Interviewer: The target is the bacterial Phage tail assembly chaperone protein, E, or 41 or 14, possibly a single domain of it: MSEGTTGKSVIKTLGDGTRVCCMELTVAQVRGLLQATPGNDLIDELLLEDVRLPDLPLFTGLKLVDLEQMLPSDLEVLVEGCKEANPSFFRMLAKVASPLKQA

The starting minibinder is: QETAIDRMFKKMLARFGDMSPEIKKSIEDSYEEYKKVKKTISASDELSAILVYRAAIKQVRAAVKEHLRSQ

Predicted structure:
């Protein structure tokens, strides 16, 4: 087991058997993702929990036009893989989003 | 000048504000907080304002789902 610069990857299988690699983001990609502003489509922001639809290409290498042809249930499987490959990033997002929520 | 986030808050209000007074107030309060944070932080530090927006999206998503479930 070597120490390397290779990030984590997690393979997810979609409902039709297609396999998608969900990848750990680089620091540059994380910075860009956190600083990105929304486009004009509320679906991009609201469809998935914790992930914007336009962010999935960064994690998966799939094009947005192809992601838009997928079932929401398959996209949720991809989000699960993105969280598995990027646990620290999503943990950080959950912490910063929680101060506005009362338990 | 109006930013993309300003437009999103206005779209959320236009699309969901009439669903319930609670959702309308939630969007309005979050938008006021976004504007306050943006004004307090220099133009070079947008991350805090963006995080207020992300929290607002999460709250609106949850509130809309609950509203639709209760209908």
């Amino acid at each position: 087991m070597s120490e390397g610069t290779t990030g984590k990857s997690v393979i997810k299988t979609l409902g039709d058997g297609t396999r998608v690699c969900c990848m750990e983001l680089t620091v540059a990609q994380v910075r860009g993702l956190l600083q990105a502003t929304p486009g004009n489509d509320l679906i991009d922001e609201l469809l998935l929990e914790d992930v914007r639809l336009p962010d999935l290409p960064l994690f998966t290498g799939l094009k947005l036009v192809d992601l838009e042809q997928m079932l929401p249930s398959d996209l949720e499987v991809l989000v699960e893989g993105c969280k598995e490959a990027n646990p620290s990033f999503f943990r950080m997002l959950a912490k910063v989003a929680s101060p506005l929520k009362q338990a | 000048q109006e930013t993309a986030i300003d437009r999103m808050f206005k779209k959320m209000l236009a699309r969901f504000g009439d669903m319930s007074p609670e959702i309308k107030k939630s969007i309005e309060d979050s938008y006021e907080e976004y504007k306050k944070v943006k004004k307090t932080i220099s133009a070079s530090d947008e991350l805090s304002a963006i995080l207020v927006y992300r929290a607002a999206i999460k709250q609106v998503r949850a509130a809309v789902k609950e509203h639709l479930r209760s209908q």

Designer: All the structures and outcomes here are computed, so any statement about binding is a prediction from a modelled interface, not a measurement.

Interviewer: The first design makes M12G in the binder's first helix, where the methionine only grazes target L42. What happens?

Designer: It ranks far lower than the starting design, and no reliable bound arrangement emerges. So faint a contact doesn't explain the loss. Glycine removes the side chain and loosens helices, so it may unsettle the binder's own fold.

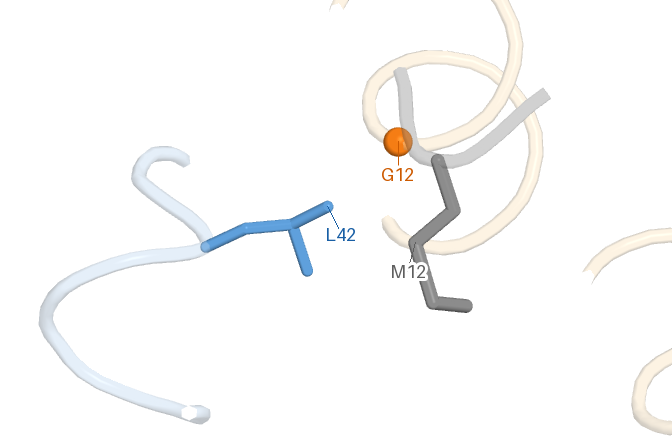
Binder edit M12G beside target L42, with the old side chain gray, the new one orange and target residues blue. Here and below, any dashes link polar atoms that lie close in one sampled model; the description keeps to bonds found in a majority of the models.

Interviewer: What about R7N/R61K?

Designer: Binder R7, in the first helix, hydrogen bonds to target N40. Binder R61, in the third, hydrogen bonds to the backbone of target L46 and L47 and lies against L46, L48 and E49. Predicted affinity decreases, and the binder's placement becomes uncertain. Both replacements have less reach and fewer ways to donate hydrogen bonds, but I can't say which edit is responsible.

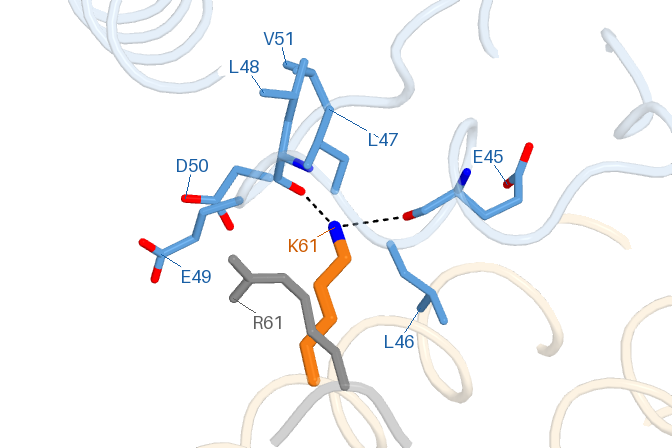
Binder edit R61K with target residues E45 through V51.

Interviewer: Next is I50N/Q59R, both in the third helix. Binder I50 rests against target Q35, while Q59 just brushes target L100.

Designer: The modelled interface improves, and this becomes the running best. N50 hydrogen bonds to the backbone of target L34 and Q35, whereas R59 only skims target A97. Binder M8 also gains contact with target E45, and binder K58 with A97. An amide plausibly suits the exposed backbone at the end of a target helix, though neither edit is tested alone.

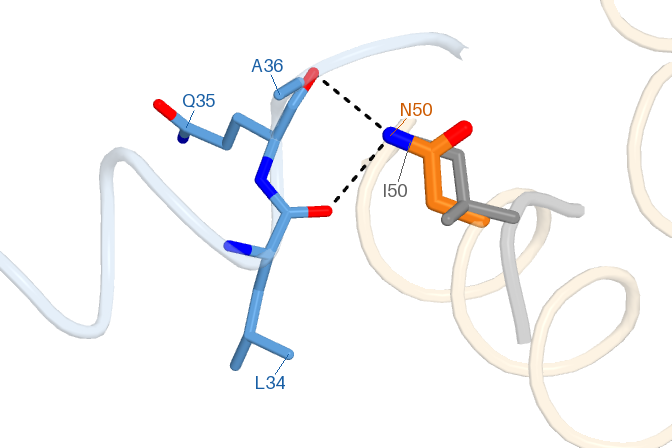
Binder edit I50N with target L34, Q35 and A36.

Interviewer: Binder L47, in the third helix, sits against target L34. How does L47F fare?

Designer: It ranks about level with the running best, so leucine stays. Phenylalanine meets the same target leucine. The site appears to have room for a ring without rewarding the added bulk.

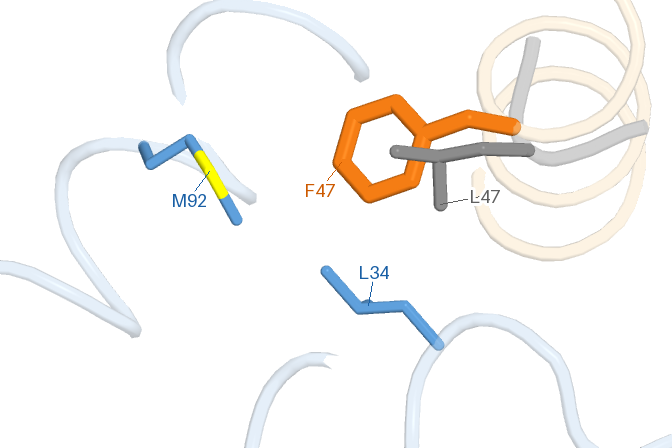
Binder edit L47F with target L34 and M92.

Interviewer: And R61F? In the running best, that arginine hydrogen bonds to the backbone of target L46, L47 and L48, and leans on L46, L48 and E49.

Designer: The modelled interface deteriorates. The ring keeps the packing, and binder L51 picks up target L34, but the hydrogen bonds vanish. I infer that this stretch of target backbone needs a donor, which phenylalanine cannot supply.

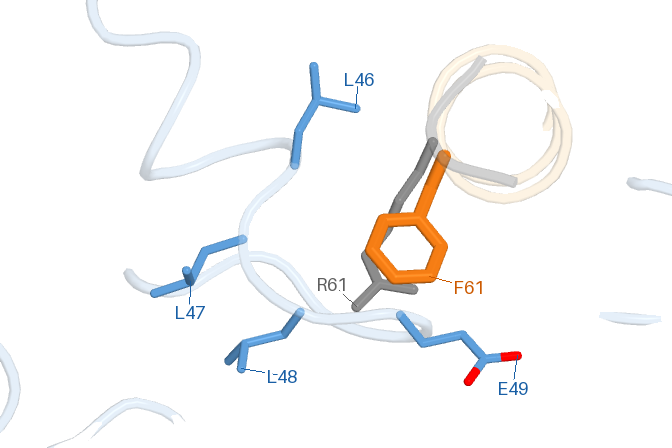
Binder edit R61F with target L46, L47, L48 and E49.

Interviewer: Binder R54, in the third helix, forms a salt bridge with target D55 but also lies near the positive target R52. What does R54K do?

Designer: Predicted affinity is essentially unchanged, and arginine stays. Lysine settles against target L34, giving up both the salt bridge and the close approach to R52. Losing an attraction and a repulsion together may roughly balance out.

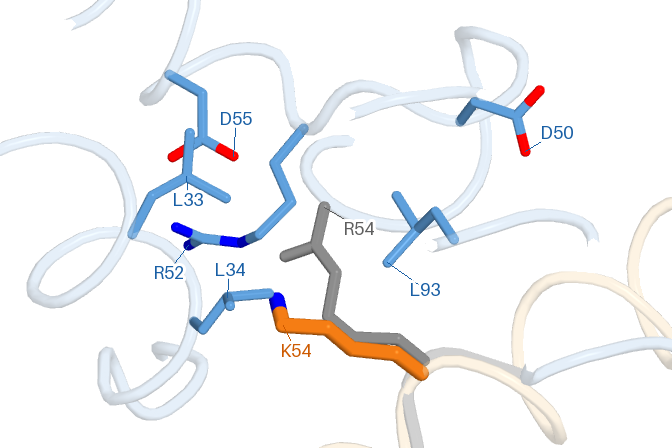
Binder edit R54K with target L33, L34, D50, R52, D55 and L93.

Interviewer: What about F16M, in the first helix, where the binder's phenylalanine presses on target L46?

Designer: This design ranks higher and takes over as the running best, retaining I50N/Q59R. Methionine still contacts L46, and binder L51 now reaches target L34. A flexible hydrophobic chain may let the helices seat more comfortably than a rigid ring does. That new L51 contact also appears with R61F, so it guarantees nothing by itself.

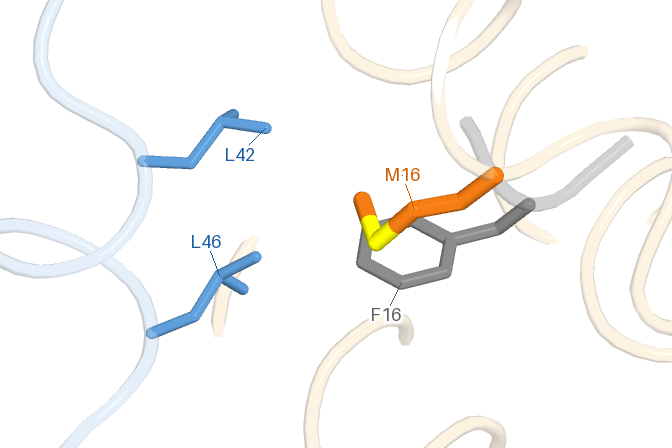
Binder edit F16M with target L42 and L46.

Interviewer: Now Y53H, in the third helix. The binder's tyrosine lies against target P38 and E45, and hydrogen bonds to E45.

Designer: Predicted affinity decreases sharply. Histidine keeps P38 but loses E45 altogether, and binder A4 comes away from P38. An added hydrogen bond from binder N50 to the backbone of target A36 doesn't compensate. Tyrosine seems to have the length to cover the proline while offering its hydroxyl to the glutamate, and histidine falls short.

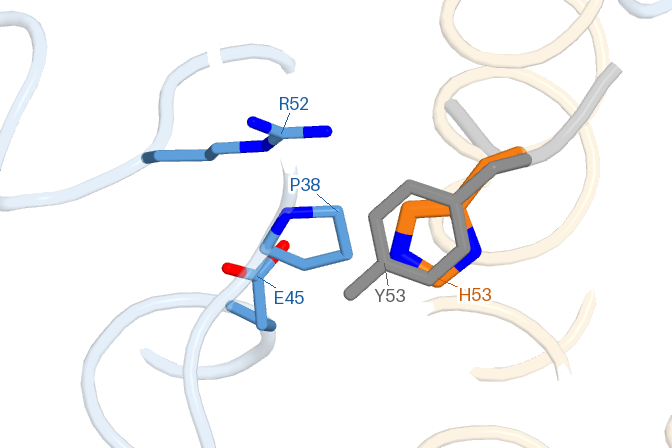
Binder edit Y53H with target P38, E45 and R52.

Interviewer: Binder L51, on the same helix, nestles against target L34 and V96. How does L51E compare?

Designer: It ranks far below the running best. Glutamate holds on to V96 but loses L34, while binder R54 gains a hydrogen bond to the backbone of target L33. The likely cost is placing a charge among hydrophobic side chains, where it sheds water and gets little in return.

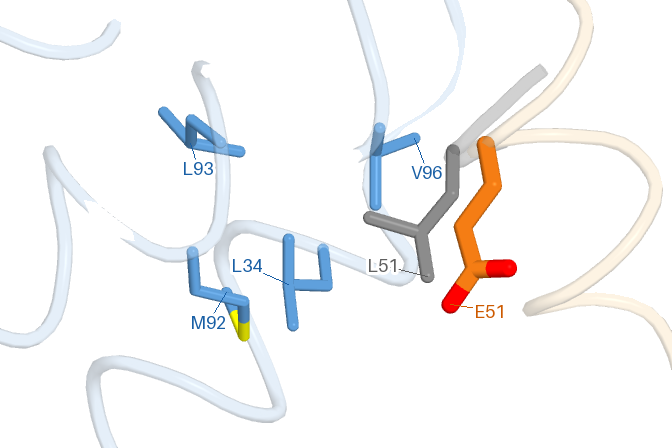
Binder edit L51E with target L34, M92, L93 and V96.

Interviewer: What does L47I do, replacing the binder leucine that touches target L34?

Designer: The modelled interface improves greatly, so the edit joins the running best. Isoleucine contacts both target L34 and Q35, and binder N50 extends its hydrogen bonding to the backbone of target A36. Leucine, phenylalanine and isoleucine are all hydrophobic, so shape is the probable difference. Only isoleucine branches right beside the backbone, which may give a closer fit to the end of this target helix.

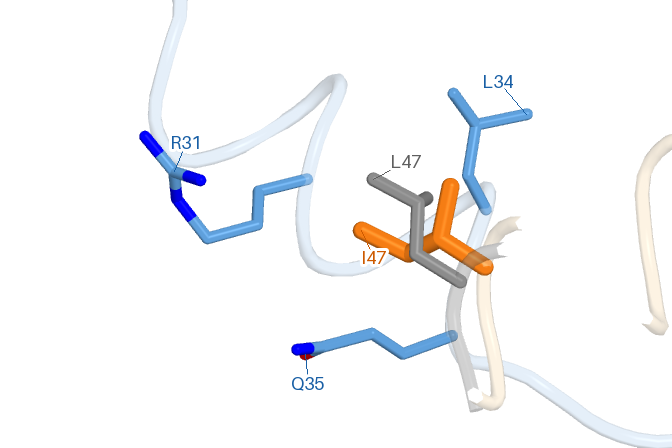
Binder edit L47I with target R31, L34 and Q35.

Interviewer: And R54H? The binder's arginine now lies against target R52, despite their like charges, and still pairs with target D55.

Designer: Here the modelled interface deteriorates badly. Histidine makes only glancing contact with target L33, L34, R52 and L93, and the salt bridge is gone. Binder Y53 stops packing against target E45, and binder R61 loses its bonds to the L46 and L47 backbone, gaining one to that of E45. Binder M8 and M12 pick up target P38 and L42, respectively.

Lysine was tolerated earlier without the salt bridge, so that loss alone is an unlikely explanation. The position seems to favor a long, flexible, positive side chain over a short, mostly neutral ring.

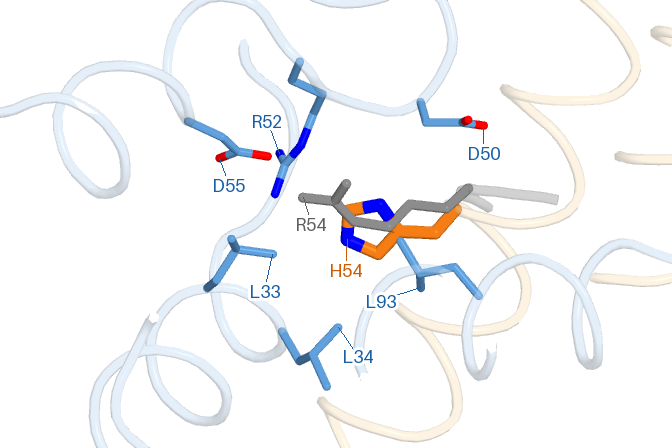
Binder edit R54H with target L33, L34, D50, R52, D55 and L93.

Interviewer: Binder S48, in the third helix, has no lasting contact with the target. What comes of S48T?

Designer: The ranking holds steady, and serine stays. Threonine finds no consistent partner either, so its extra methyl group probably has little to act on.

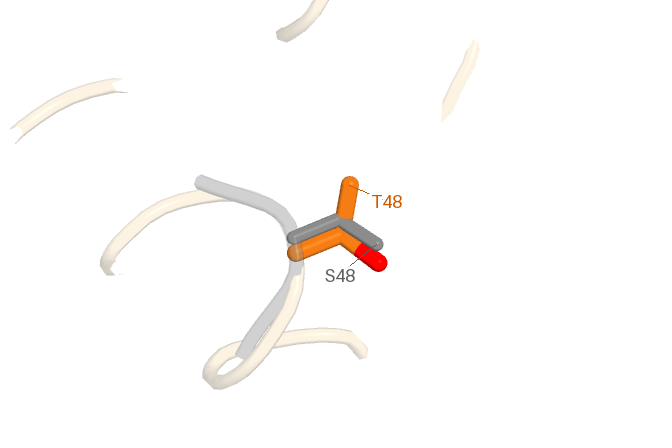
Binder edit S48T, with no target residue near enough to draw.

Interviewer: Next is A4P/V60I. Binder A4, early in the first helix, touches target P38, and binder V60, in the third, scarcely reaches target L46.

Designer: Predicted affinity stays about the same, and neither edit is kept. P4 contacts target T37 as well as P38, I60 still only brushes L46, and binder M8 gains P38. The pair by itself can't tell us whether both edits are neutral or their effects cancel.

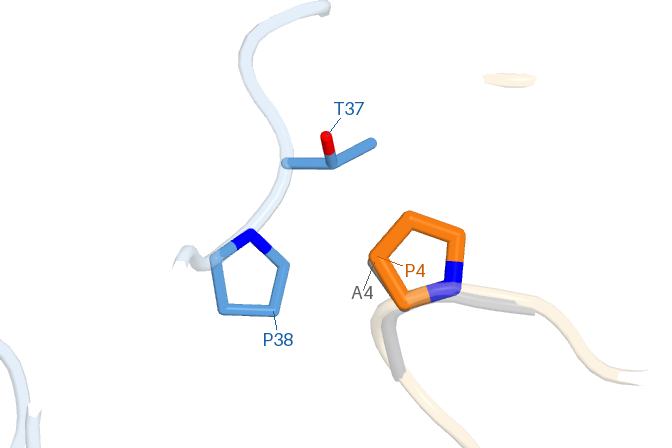
Binder edit A4P with target T37 and P38.

Interviewer: Then what about A4P alone, replacing that alanine beside target P38?

Designer: It ranks alongside the running best, which keeps its alanine. Proline again touches target T37 and P38. It is often tolerated in a helix's first turn, which may explain the lack of harm, but the wider contact brings no evident benefit.

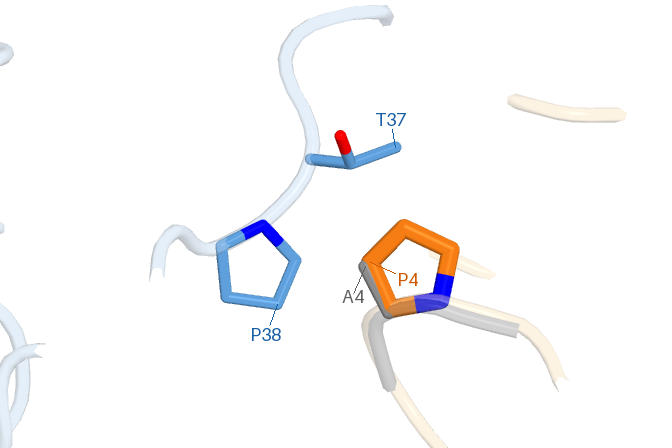
Binder edit A4P, made alone, with target T37 and P38.

Interviewer: In the running best, binder K58, on the third helix, forms a salt bridge with target D50. What happens with K58G?

Designer: The design ranks lower. Glycine makes no stable contact with the target, although binder M8 gains target P38. Both the missing charge pair and a floppier helix could contribute, and this edit can't separate them.

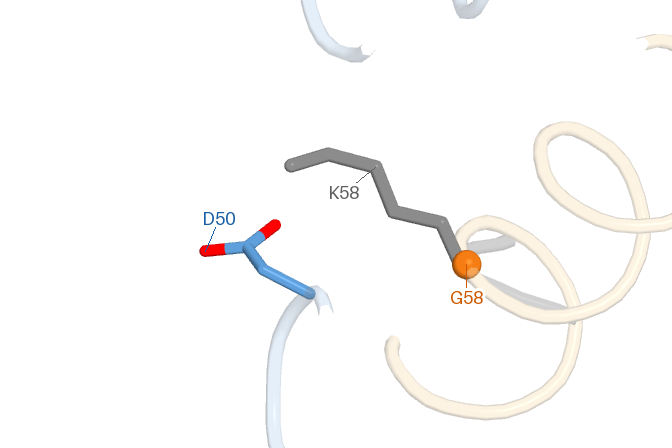
Binder edit K58G with target D50.

Interviewer: And V60I alone, where the binder's valine has only marginal contact with target L46?

Designer: The modelled interface is much the same, so valine stays. Isoleucine has no persistent target contact, while binder M8 again meets target P38. This position appears peripheral, and the result suggests that A4P/V60I simply combined two neutral edits.

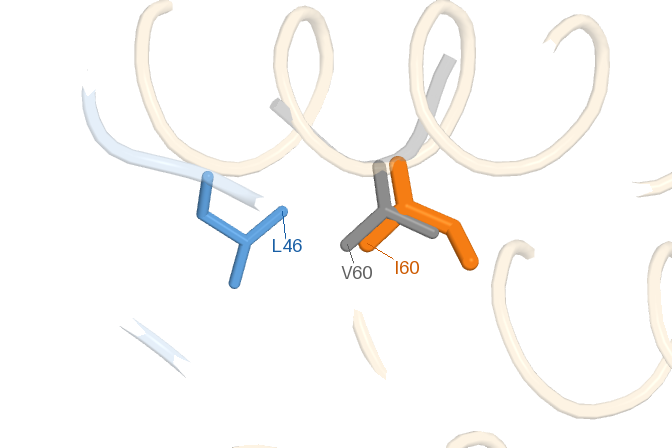
Binder edit V60I with target L46.

Interviewer: Which design is best overall?

Designer: The one carrying F16M/L47I/I50N/Q59R. It ranks far higher than the starting design, and its interface is predicted with confidence. Its sequence is: QETAIDRMFKKMLARMGDMSPEIKKSIEDSYEEYKKVKKTISASDEISANLVYRAAIKRVRAAVKEHLRSQ

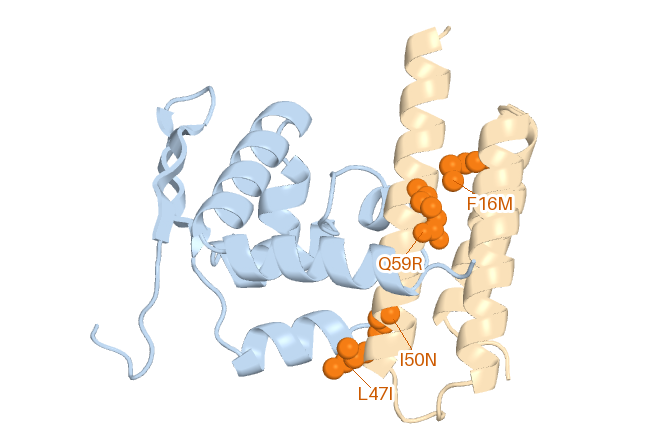
The whole final complex, with the target pale blue, the binder pale orange and the side chains that differ from the start as orange spheres.

Interviewer: So what does this target want from a binder?

Designer: The predictions favor hydrophobic side chains of the right shape, with polar groups placed to meet exposed target backbone. On the binder's third helix, that means isoleucine at 47 against target L34 and Q35, and leucine at 51 against L34 and V96. Asparagine at 50 bonds to the backbone of target L34 through A36, although its benefit is seen only together with Q59R.

Further along, they favor tyrosine at 53, spanning target P38 and E45, and a long positive residue at 54. Lysine at 58 pairs with target D50, and arginine at 61 donates hydrogen bonds to the backbone of target L46 through L48.

On the first helix, methionine is preferred to phenylalanine at 16, beside target L46. Binder M8, K11 and R15 cover target L42, but no design tests them. The edits tried at binder positions 4, 48 and 60 make little difference.

The predictions argue against glycine at 12 or 58, a negative charge at 51, histidine at 53 or 54, and a side chain at 61 that cannot hydrogen bond.